The surface covered by the binder was a mostly helical patch of Regulator of G-protein signaling 1 from Percomorphaceae, where stretches near the two ends of the target chain lay together. The binder was a helical minibinder of 73 residues. All structures and binding changes described here were predicted by computation, not observed in experiments.

Target sequence: MAPVDDVMAWGESLDQLLECKTGQLVFEEFLRTEYSEENLLFWLACEDFKKITSETEMTVAAKRIYTEFVQVDALRQINIDCVTREEISENLSQPGPNCFDRAQRLIYSLMENDCYPRFLKSEIYQTLLEQAEQQ

Starting binder sequence: DEEVAREVIAVAEELGGPSMVRFLESIIADIDEDERRAHEEGDPAGERKAETLWEILAILLRAGLRERAERNQ

This is the structural model for those sequences.
């Protein structure tokens, strides 16, 4: 499959963008210019979290995600409501694979409705799209 | 510039595979042509495109090096 199809697919949906590793890297850099890369980083961390099979590793990972992205004083705090944050906090001692699912869906929706449309209009994406269409 | 292009291709081979390598090689070739035209014909649009493509390559290199470092932890 040619890379031109990848770049065009990024414009079809946020799902397509996030399924592509190169797409993730480009989108992350765009988000850094807008000071919102924590949203993508959190989303990706949640994807990795769901793949963990060891209960001990899952508990360690859940606490790291909570400390970095969720708690009130987190350096990369994501913007979620206090009810969602409290539910995560209550599950940290015995986290299941779904521990962050609600927060992940909220953050996905935030990106899909805000940053993703702006990415599609960005010079980064438009230049890559133009380059890919010339191939 | 030559060193950056070489590093980007090496990272792409490691992380993105052959089709990503080919895409990046075409971008590098377009940069060379746009820069040549800018110098010889005074093509400001081509110069801006080349600058943007260089920024994109630098972004991909930085991100790829970050991921390689995390993978080697």
């Amino acid at each position: 499959m040619a890379p031109v199809d990848d770049v065009m697919a990024w414009g079809e949906s946020l799902d397509q963008l996030l399924e592509c590793k190169t797409g993730q890297l480009v989108f992350e850099e765009f988000l850094r210019t807008e000071y919102s890369e924590e949203n993508l980083l959190f989303w990706l961390a949640c994807e990795d979290f769901k793949k963990i099979t060891s209960e001990t590793e899952m508990t360690v990972a859940a606490k790291r995600i909570y400390t970095e992205f969720v708690q009130v004083d987190a350096l990369r705090q994501i913007n979620i409501d206090c009810v969602t944050r409290e539910e995560i906090s209550e599950n940290l001692s015995q986290p299941g694979p779904n521990c962050f699912d609600r927060a992940q869906r909220l953050i996905y929706s935030l990106m899909e409705n805000d940053c993703y449309p702006r990415f599609l209009k960005s010079e980064i994406y438009q230049t890559l799209l133009e380059q890919a269409e010339q191939q | 510039d030559e060193e950056v292009a070489r590093e980007v291709i090496a990272v792409a081979e490691e992380l993105g595979g052959p089709s990503m390598v080919r895409f990046l090689e075409s971008i590098i070739a377009d940069i060379d042509e746009d820069e040549r035209r800018a110098h010889e014909e005074g093509d400001p649009a081509g110069e801006r495109k080349a600058e943007t493509l260089w920024e994109i390559l630098a972004i991909l290199l930085r991100a790829g090096l970050r991921e390689r470092a995390e993978r080697n932890q």

Round 1 combined S19D and E25R in binder helix 2 with D43S in a loop. The starting design could not be placed reliably on the target, so the old residues had no assignable contacts. Against the start, the variant won on predicted affinity, and all three edits were carried forward. None of the new residues touched the target steadily, so contacts did not explain the gain, and no single edit could be credited.

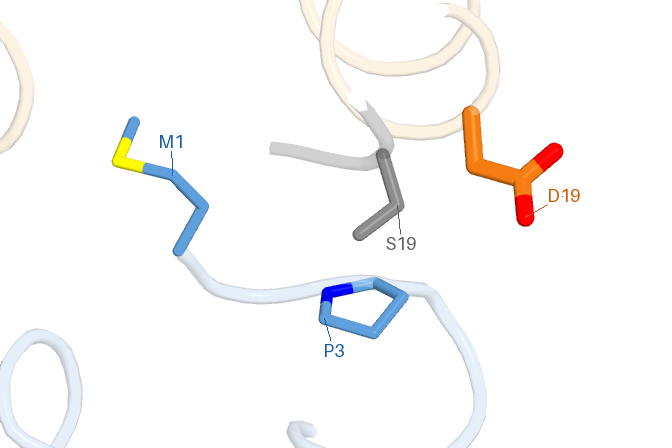
S19D near target M1 and P3, with the old side chain in gray, the new one in orange and target residues in blue. Dashes in these pictures mark polar contacts in a single prediction; the text counts only contacts that most of the models share.

Round 2 tried L60A in helix 3, where the leucine rested against target T22. Relative to the best design so far, the edit made the predicted interaction far weaker and was dropped. The binder no longer had a well-defined placement. Alanine probably left empty a space that needed a large side chain.

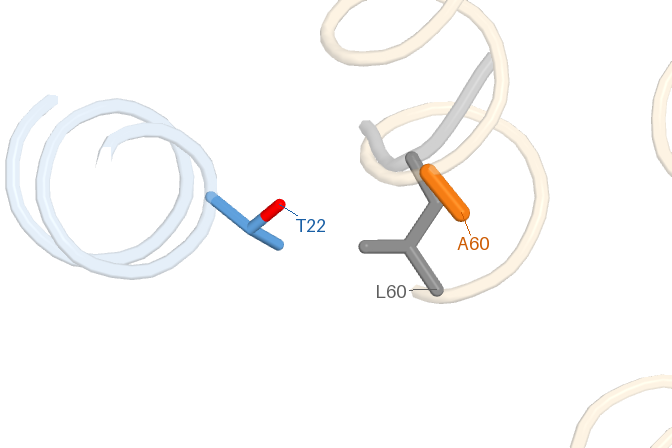
L60A beside target T22.

Round 3 made G16A in helix 1, R22I in helix 2 and E67Q in helix 3. Binder R22 had grazed target Q135, while the other two had no lasting target contact. The variant was predicted to bind worse and was set aside. Its position on the target was uncertain, and the loss could not be assigned to any one edit.

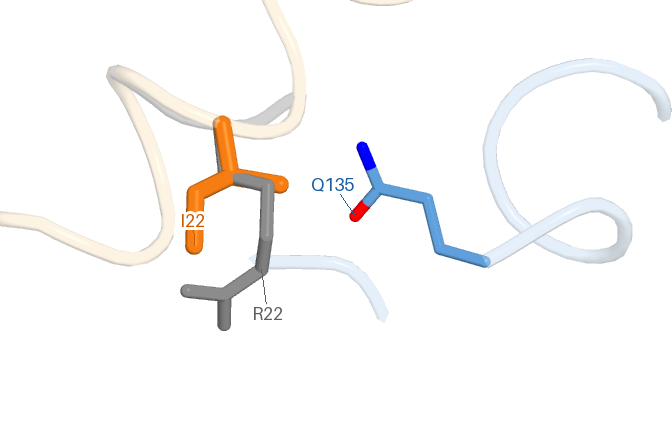
R22I near target Q135, with the variant overlaid on the earlier design's pose.

Round 4 tested I27V in helix 2, where the isoleucine lay against target Q131. The edit gave a poorer predicted binder than the best design so far, so I27 stayed. No dependable bound arrangement emerged. Valine keeps the branching of isoleucine but is one carbon smaller, which suggested that the extra reach mattered here.

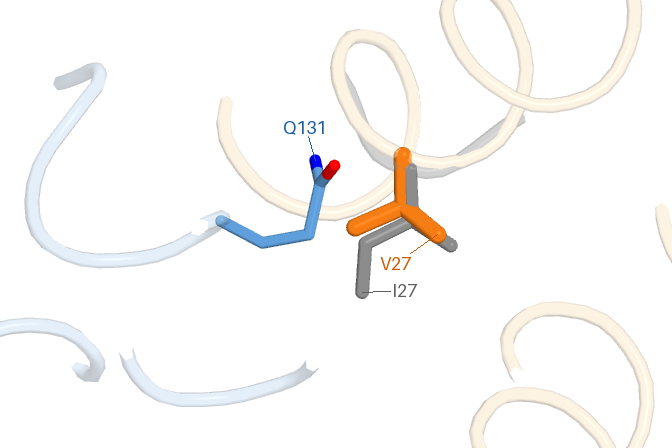
I27V beside target Q131.

Round 5 introduced F23P in helix 2. The phenylalanine had nestled among target L128, Q131, A132 and Q135. The variant was expected to lose a great deal of affinity and was not kept. It could not be positioned with confidence. Proline both removes the aromatic ring and interrupts a helix's backbone hydrogen bonds, and either could have contributed.

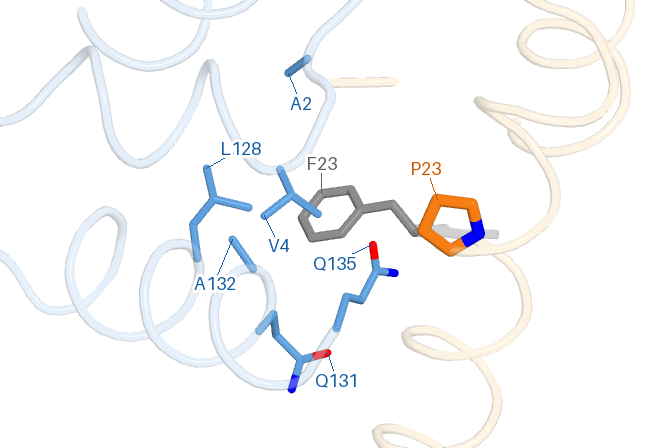
F23P overlaid on the earlier design's pose, near target L128, Q131, A132 and Q135.

Round 6 made R62Y in helix 3, where the arginine formed a salt bridge with target E29. Set against the best design so far, the variant was a far weaker binder in the prediction and was discarded. No reliable placement remained from which to read contacts. A rigid, neutral ring may have suited this acidic spot less than a flexible, positive side chain.

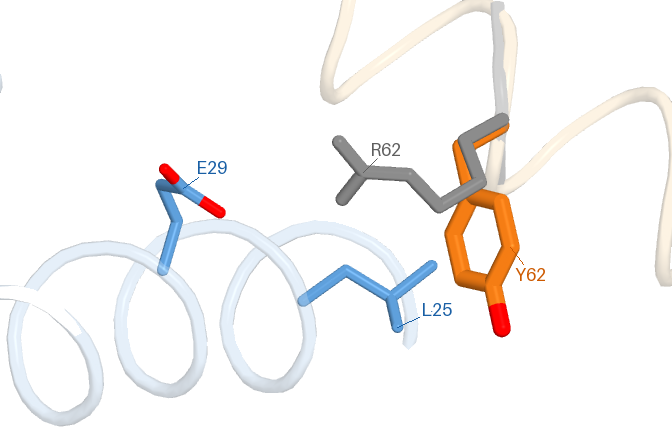
R62Y overlaid on the earlier design's pose, beside target L25 and E29.

Round 7 tried R66I, further along helix 3, where the arginine only brushed target L25 and E28. Against the best design so far, the variant won on predicted affinity by a wide margin and was carried forward. I66 settled against target K21, and other contacts shifted. Binder R62 switched its salt bridge from target E29 to E28, and binder E55 met target I124 while nearing the like charge of target E29. Binder D30 and A63 stopped packing against target Q131 and L25, respectively. Removing a positive charge near target K21 may have let the helix seat better, a benefit that would not require isoleucine in particular.

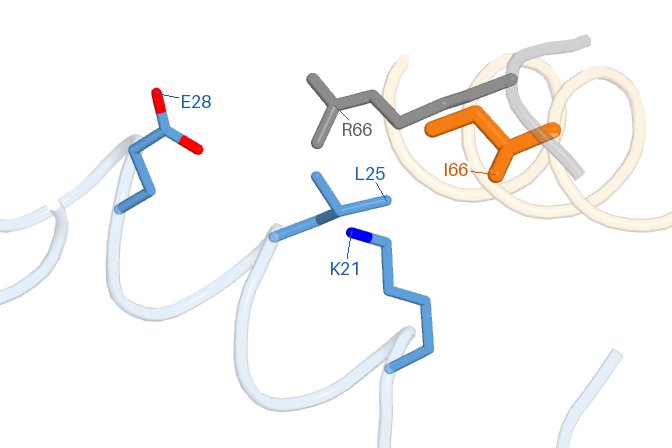
R66I with target K21, L25 and E28.

Round 8 made L60Y in helix 3, where the leucine now made only glancing contact with target M1 and T22. The edit made the computed interaction stronger than that of the best design so far and was kept. Y60 pressed against target T22 and L128, although binder R62 lost its salt bridge to target E28. Together with the alanine result, this suggested that the site rewarded a side chain large enough to span two target helices.

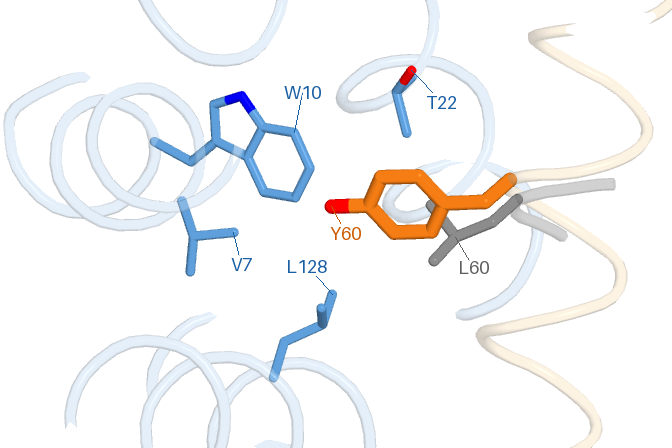
L60Y among target V7, W10, T22 and L128.

Round 9 tested I56W in helix 3, where the isoleucine sat against target T127 and L128. The variant was modelled to bind far worse, and I56 was retained. W56 held only target L128. Binder Y60 lost both its packing partners and binder K49 lost its salt bridge to target E130, while binder A63 picked up target K21. The bulky indole probably did not fit and pushed neighboring residues out of place.

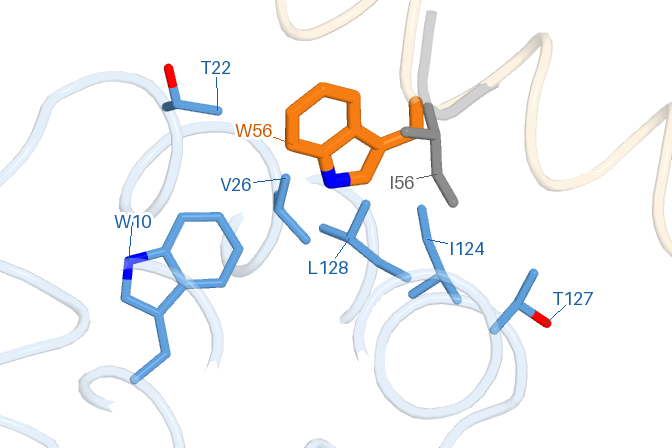
I56W among target W10, T22, V26, I124, T127 and L128.

Round 10 combined D19E and D30S in helix 2 with I59K in helix 3. Binder D19 had skimmed target P3, binder D30 had hydrogen-bonded to target Q131, and binder I59 had lain against target L25, V26 and E29. The edits produced a far poorer predicted binder than the best design so far, and none was kept. The bound arrangement became uncertain. A charge pressed against nonpolar target residues was a plausible cause, as was a lost hydrogen bond, but the effects were not separated.

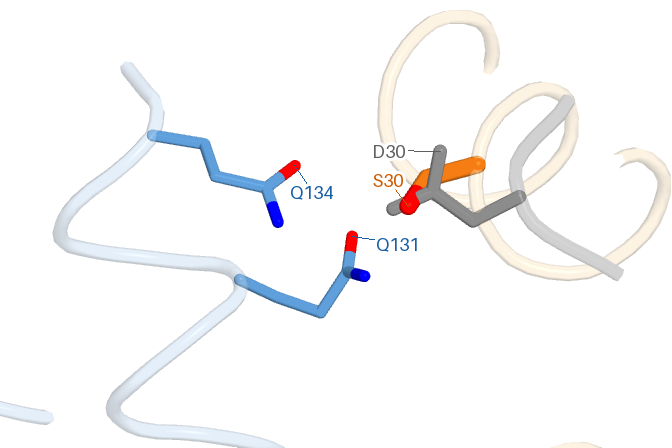
D30S overlaid on the earlier design's pose, near target Q131 and Q134.

Round 11 tried G16I in helix 1, where the glycine had no steady contact with the target. The variant was expected to lose much affinity and was dropped. I16 made no steady contact either, and a new hydrogen bond from binder S26 to target Q131 did not explain the loss. The binder's own fold may have needed glycine's small size or backbone freedom here.

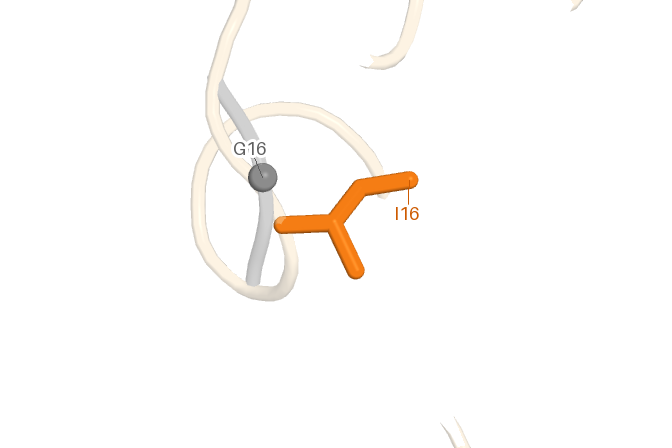
G16I, with no target residue near enough to draw.

Round 12 made I59L, at the helix 3 position that lay against target L25, V26 and E29. Set against the best design so far, the variant was an equivalent binder in the prediction, and I59 stayed. Leucine met the same residues. Nonpolar character and size seemed to matter more than where the side chain branched.

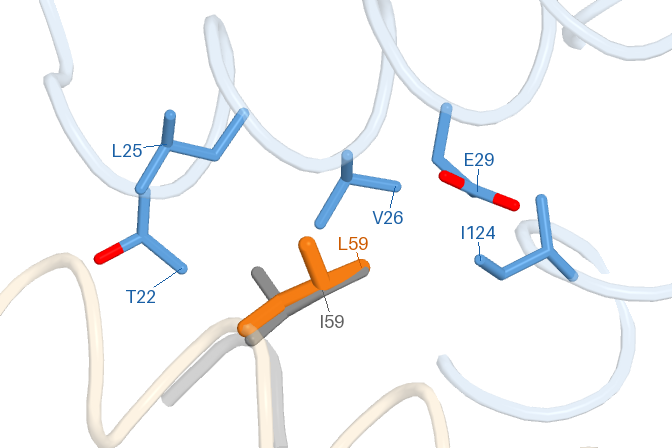
I59L among target T22, L25, V26, E29 and I124.

Round 13 tested I66Q in helix 3, where the isoleucine leaned on target K21. The variant tied with the best design so far on predicted affinity and was not adopted. Glutamine replaced the packing with a hydrogen bond to the same lysine, whose carbon chain and charged tip allow either kind of contact. This fitted the idea that the earlier gain here came largely from removing arginine.

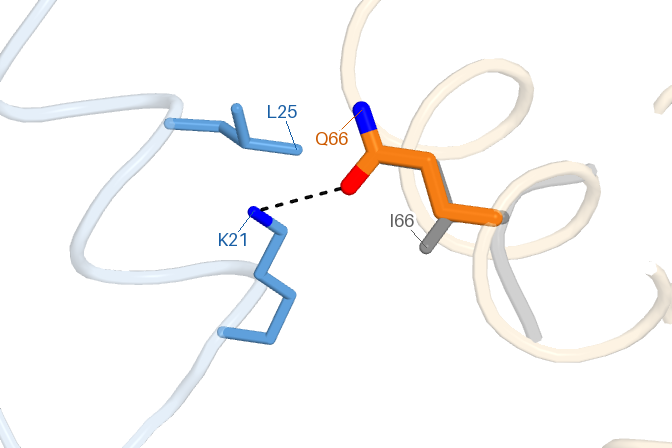
I66Q beside target K21 and L25.

Round 14 introduced A58R in helix 3, where the alanine had no persistent target contact. The edit left the computed interaction neither stronger nor weaker than that of the best design so far, and A58 remained. Arginine also found no steady partner, presumably because the position faced away from the interface.

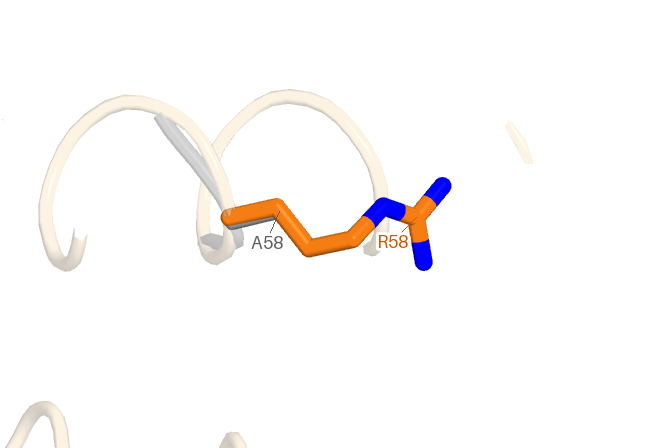
A58R, with no target residue within drawing range.

Round 15 combined F23Y and I27L in helix 2 with K49R in helix 3. Binder F23 had contacted target P3, L128, Q131, A132 and Q135, binder I27 had rested on target Q131, and binder K49 had paired with target E130. The variant was predicted to bind worse and was set aside. R49 preserved the salt bridge, but Y23 kept only target P3 and Q135, and L27 merely grazed target Q131. Binder L53 and Y60 lost target Q131 and L128, respectively, while binder S26 gained a hydrogen bond to target Q131. Looser packing along the target's last helix was the likely cause, though no edit was isolated.

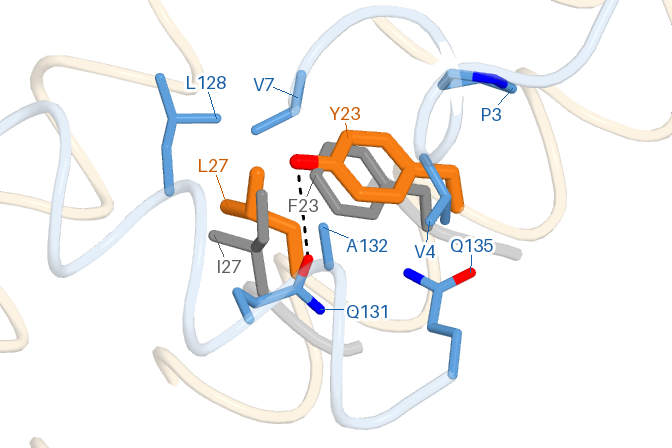
F23Y and I27L near target P3, L128, Q131, A132 and Q135.

Round 16 tried R22Q in helix 2, where the arginine lightly touched target Q135. The edit gave a predicted binder equivalent to the best design so far and was not carried forward. Glutamine touched the same residue just as lightly, suggesting that charge contributed little at this edge.

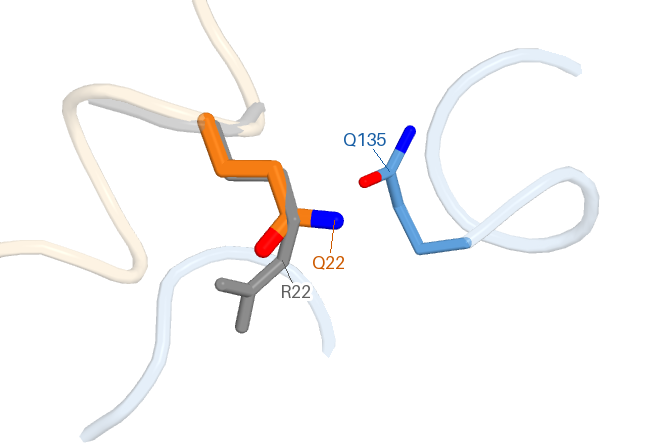
R22Q beside target Q135.

Round 17 made D19W in helix 2, where the aspartate just reached target P3. The variant was expected to keep roughly the affinity of the best design so far, so D19 stayed. Tryptophan lay against target A2, and binder R62 regained its salt bridge with target E28. These contacts brought no clear benefit, perhaps because they were at the exposed rim.

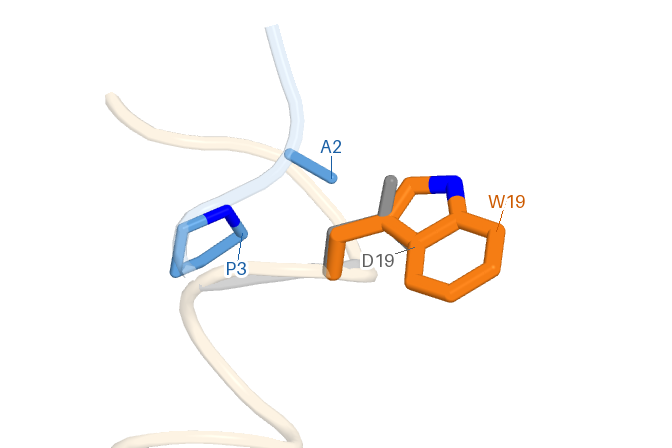
D19W beside target A2 and P3.

The best design overall came from round 8 and carried S19D, E25R, D43S, L60Y and R66I. It was predicted to bind far better than the start, with a confidently modelled interface.

Final binder sequence: DEEVAREVIAVAEELGGPDMVRFLRSIIADIDEDERRAHEEGSPAGERKAETLWEILAIYLRAGLIERAERNQ

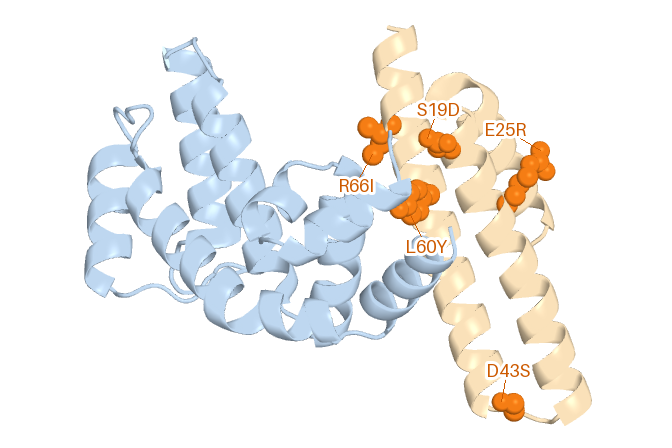
The final complex, with the target in pale blue, the binder in pale orange and side chains that differ from the start as orange spheres.

For this target, the predictions favored closely fitted nonpolar and aromatic side chains on binder helices 2 and 3. On helix 2, that meant phenylalanine at 23, between target P3 and the target's last helix, and isoleucine at 27 against target Q131. On helix 3, it meant isoleucine at 56 against target T127 and L128, isoleucine or leucine at 59 against target L25, V26 and E29, and tyrosine at 60 spanning target T22 and L128. Beside target K21, binder position 66 did better with neutral isoleucine or glutamine than with arginine.

Polar contacts surrounded this core, including binder K49 with target E130, binder D30 with target Q131 and binder T52 with target E123, though none was tested alone. Arginine was favored over tyrosine at binder position 62, but in the final model it lay against target L25, near the like charge of target R32, so a salt bridge may not have been its main role. Binder positions 19, 22 and 58 tolerated the single edits tried. The predictions disfavored shrinking binder residues 27 or 60, tryptophan at 56, proline at 23 and isoleucine in place of G16. Lysine at 59 and tyrosine at 23 were also suspect, though each was tried only alongside other edits.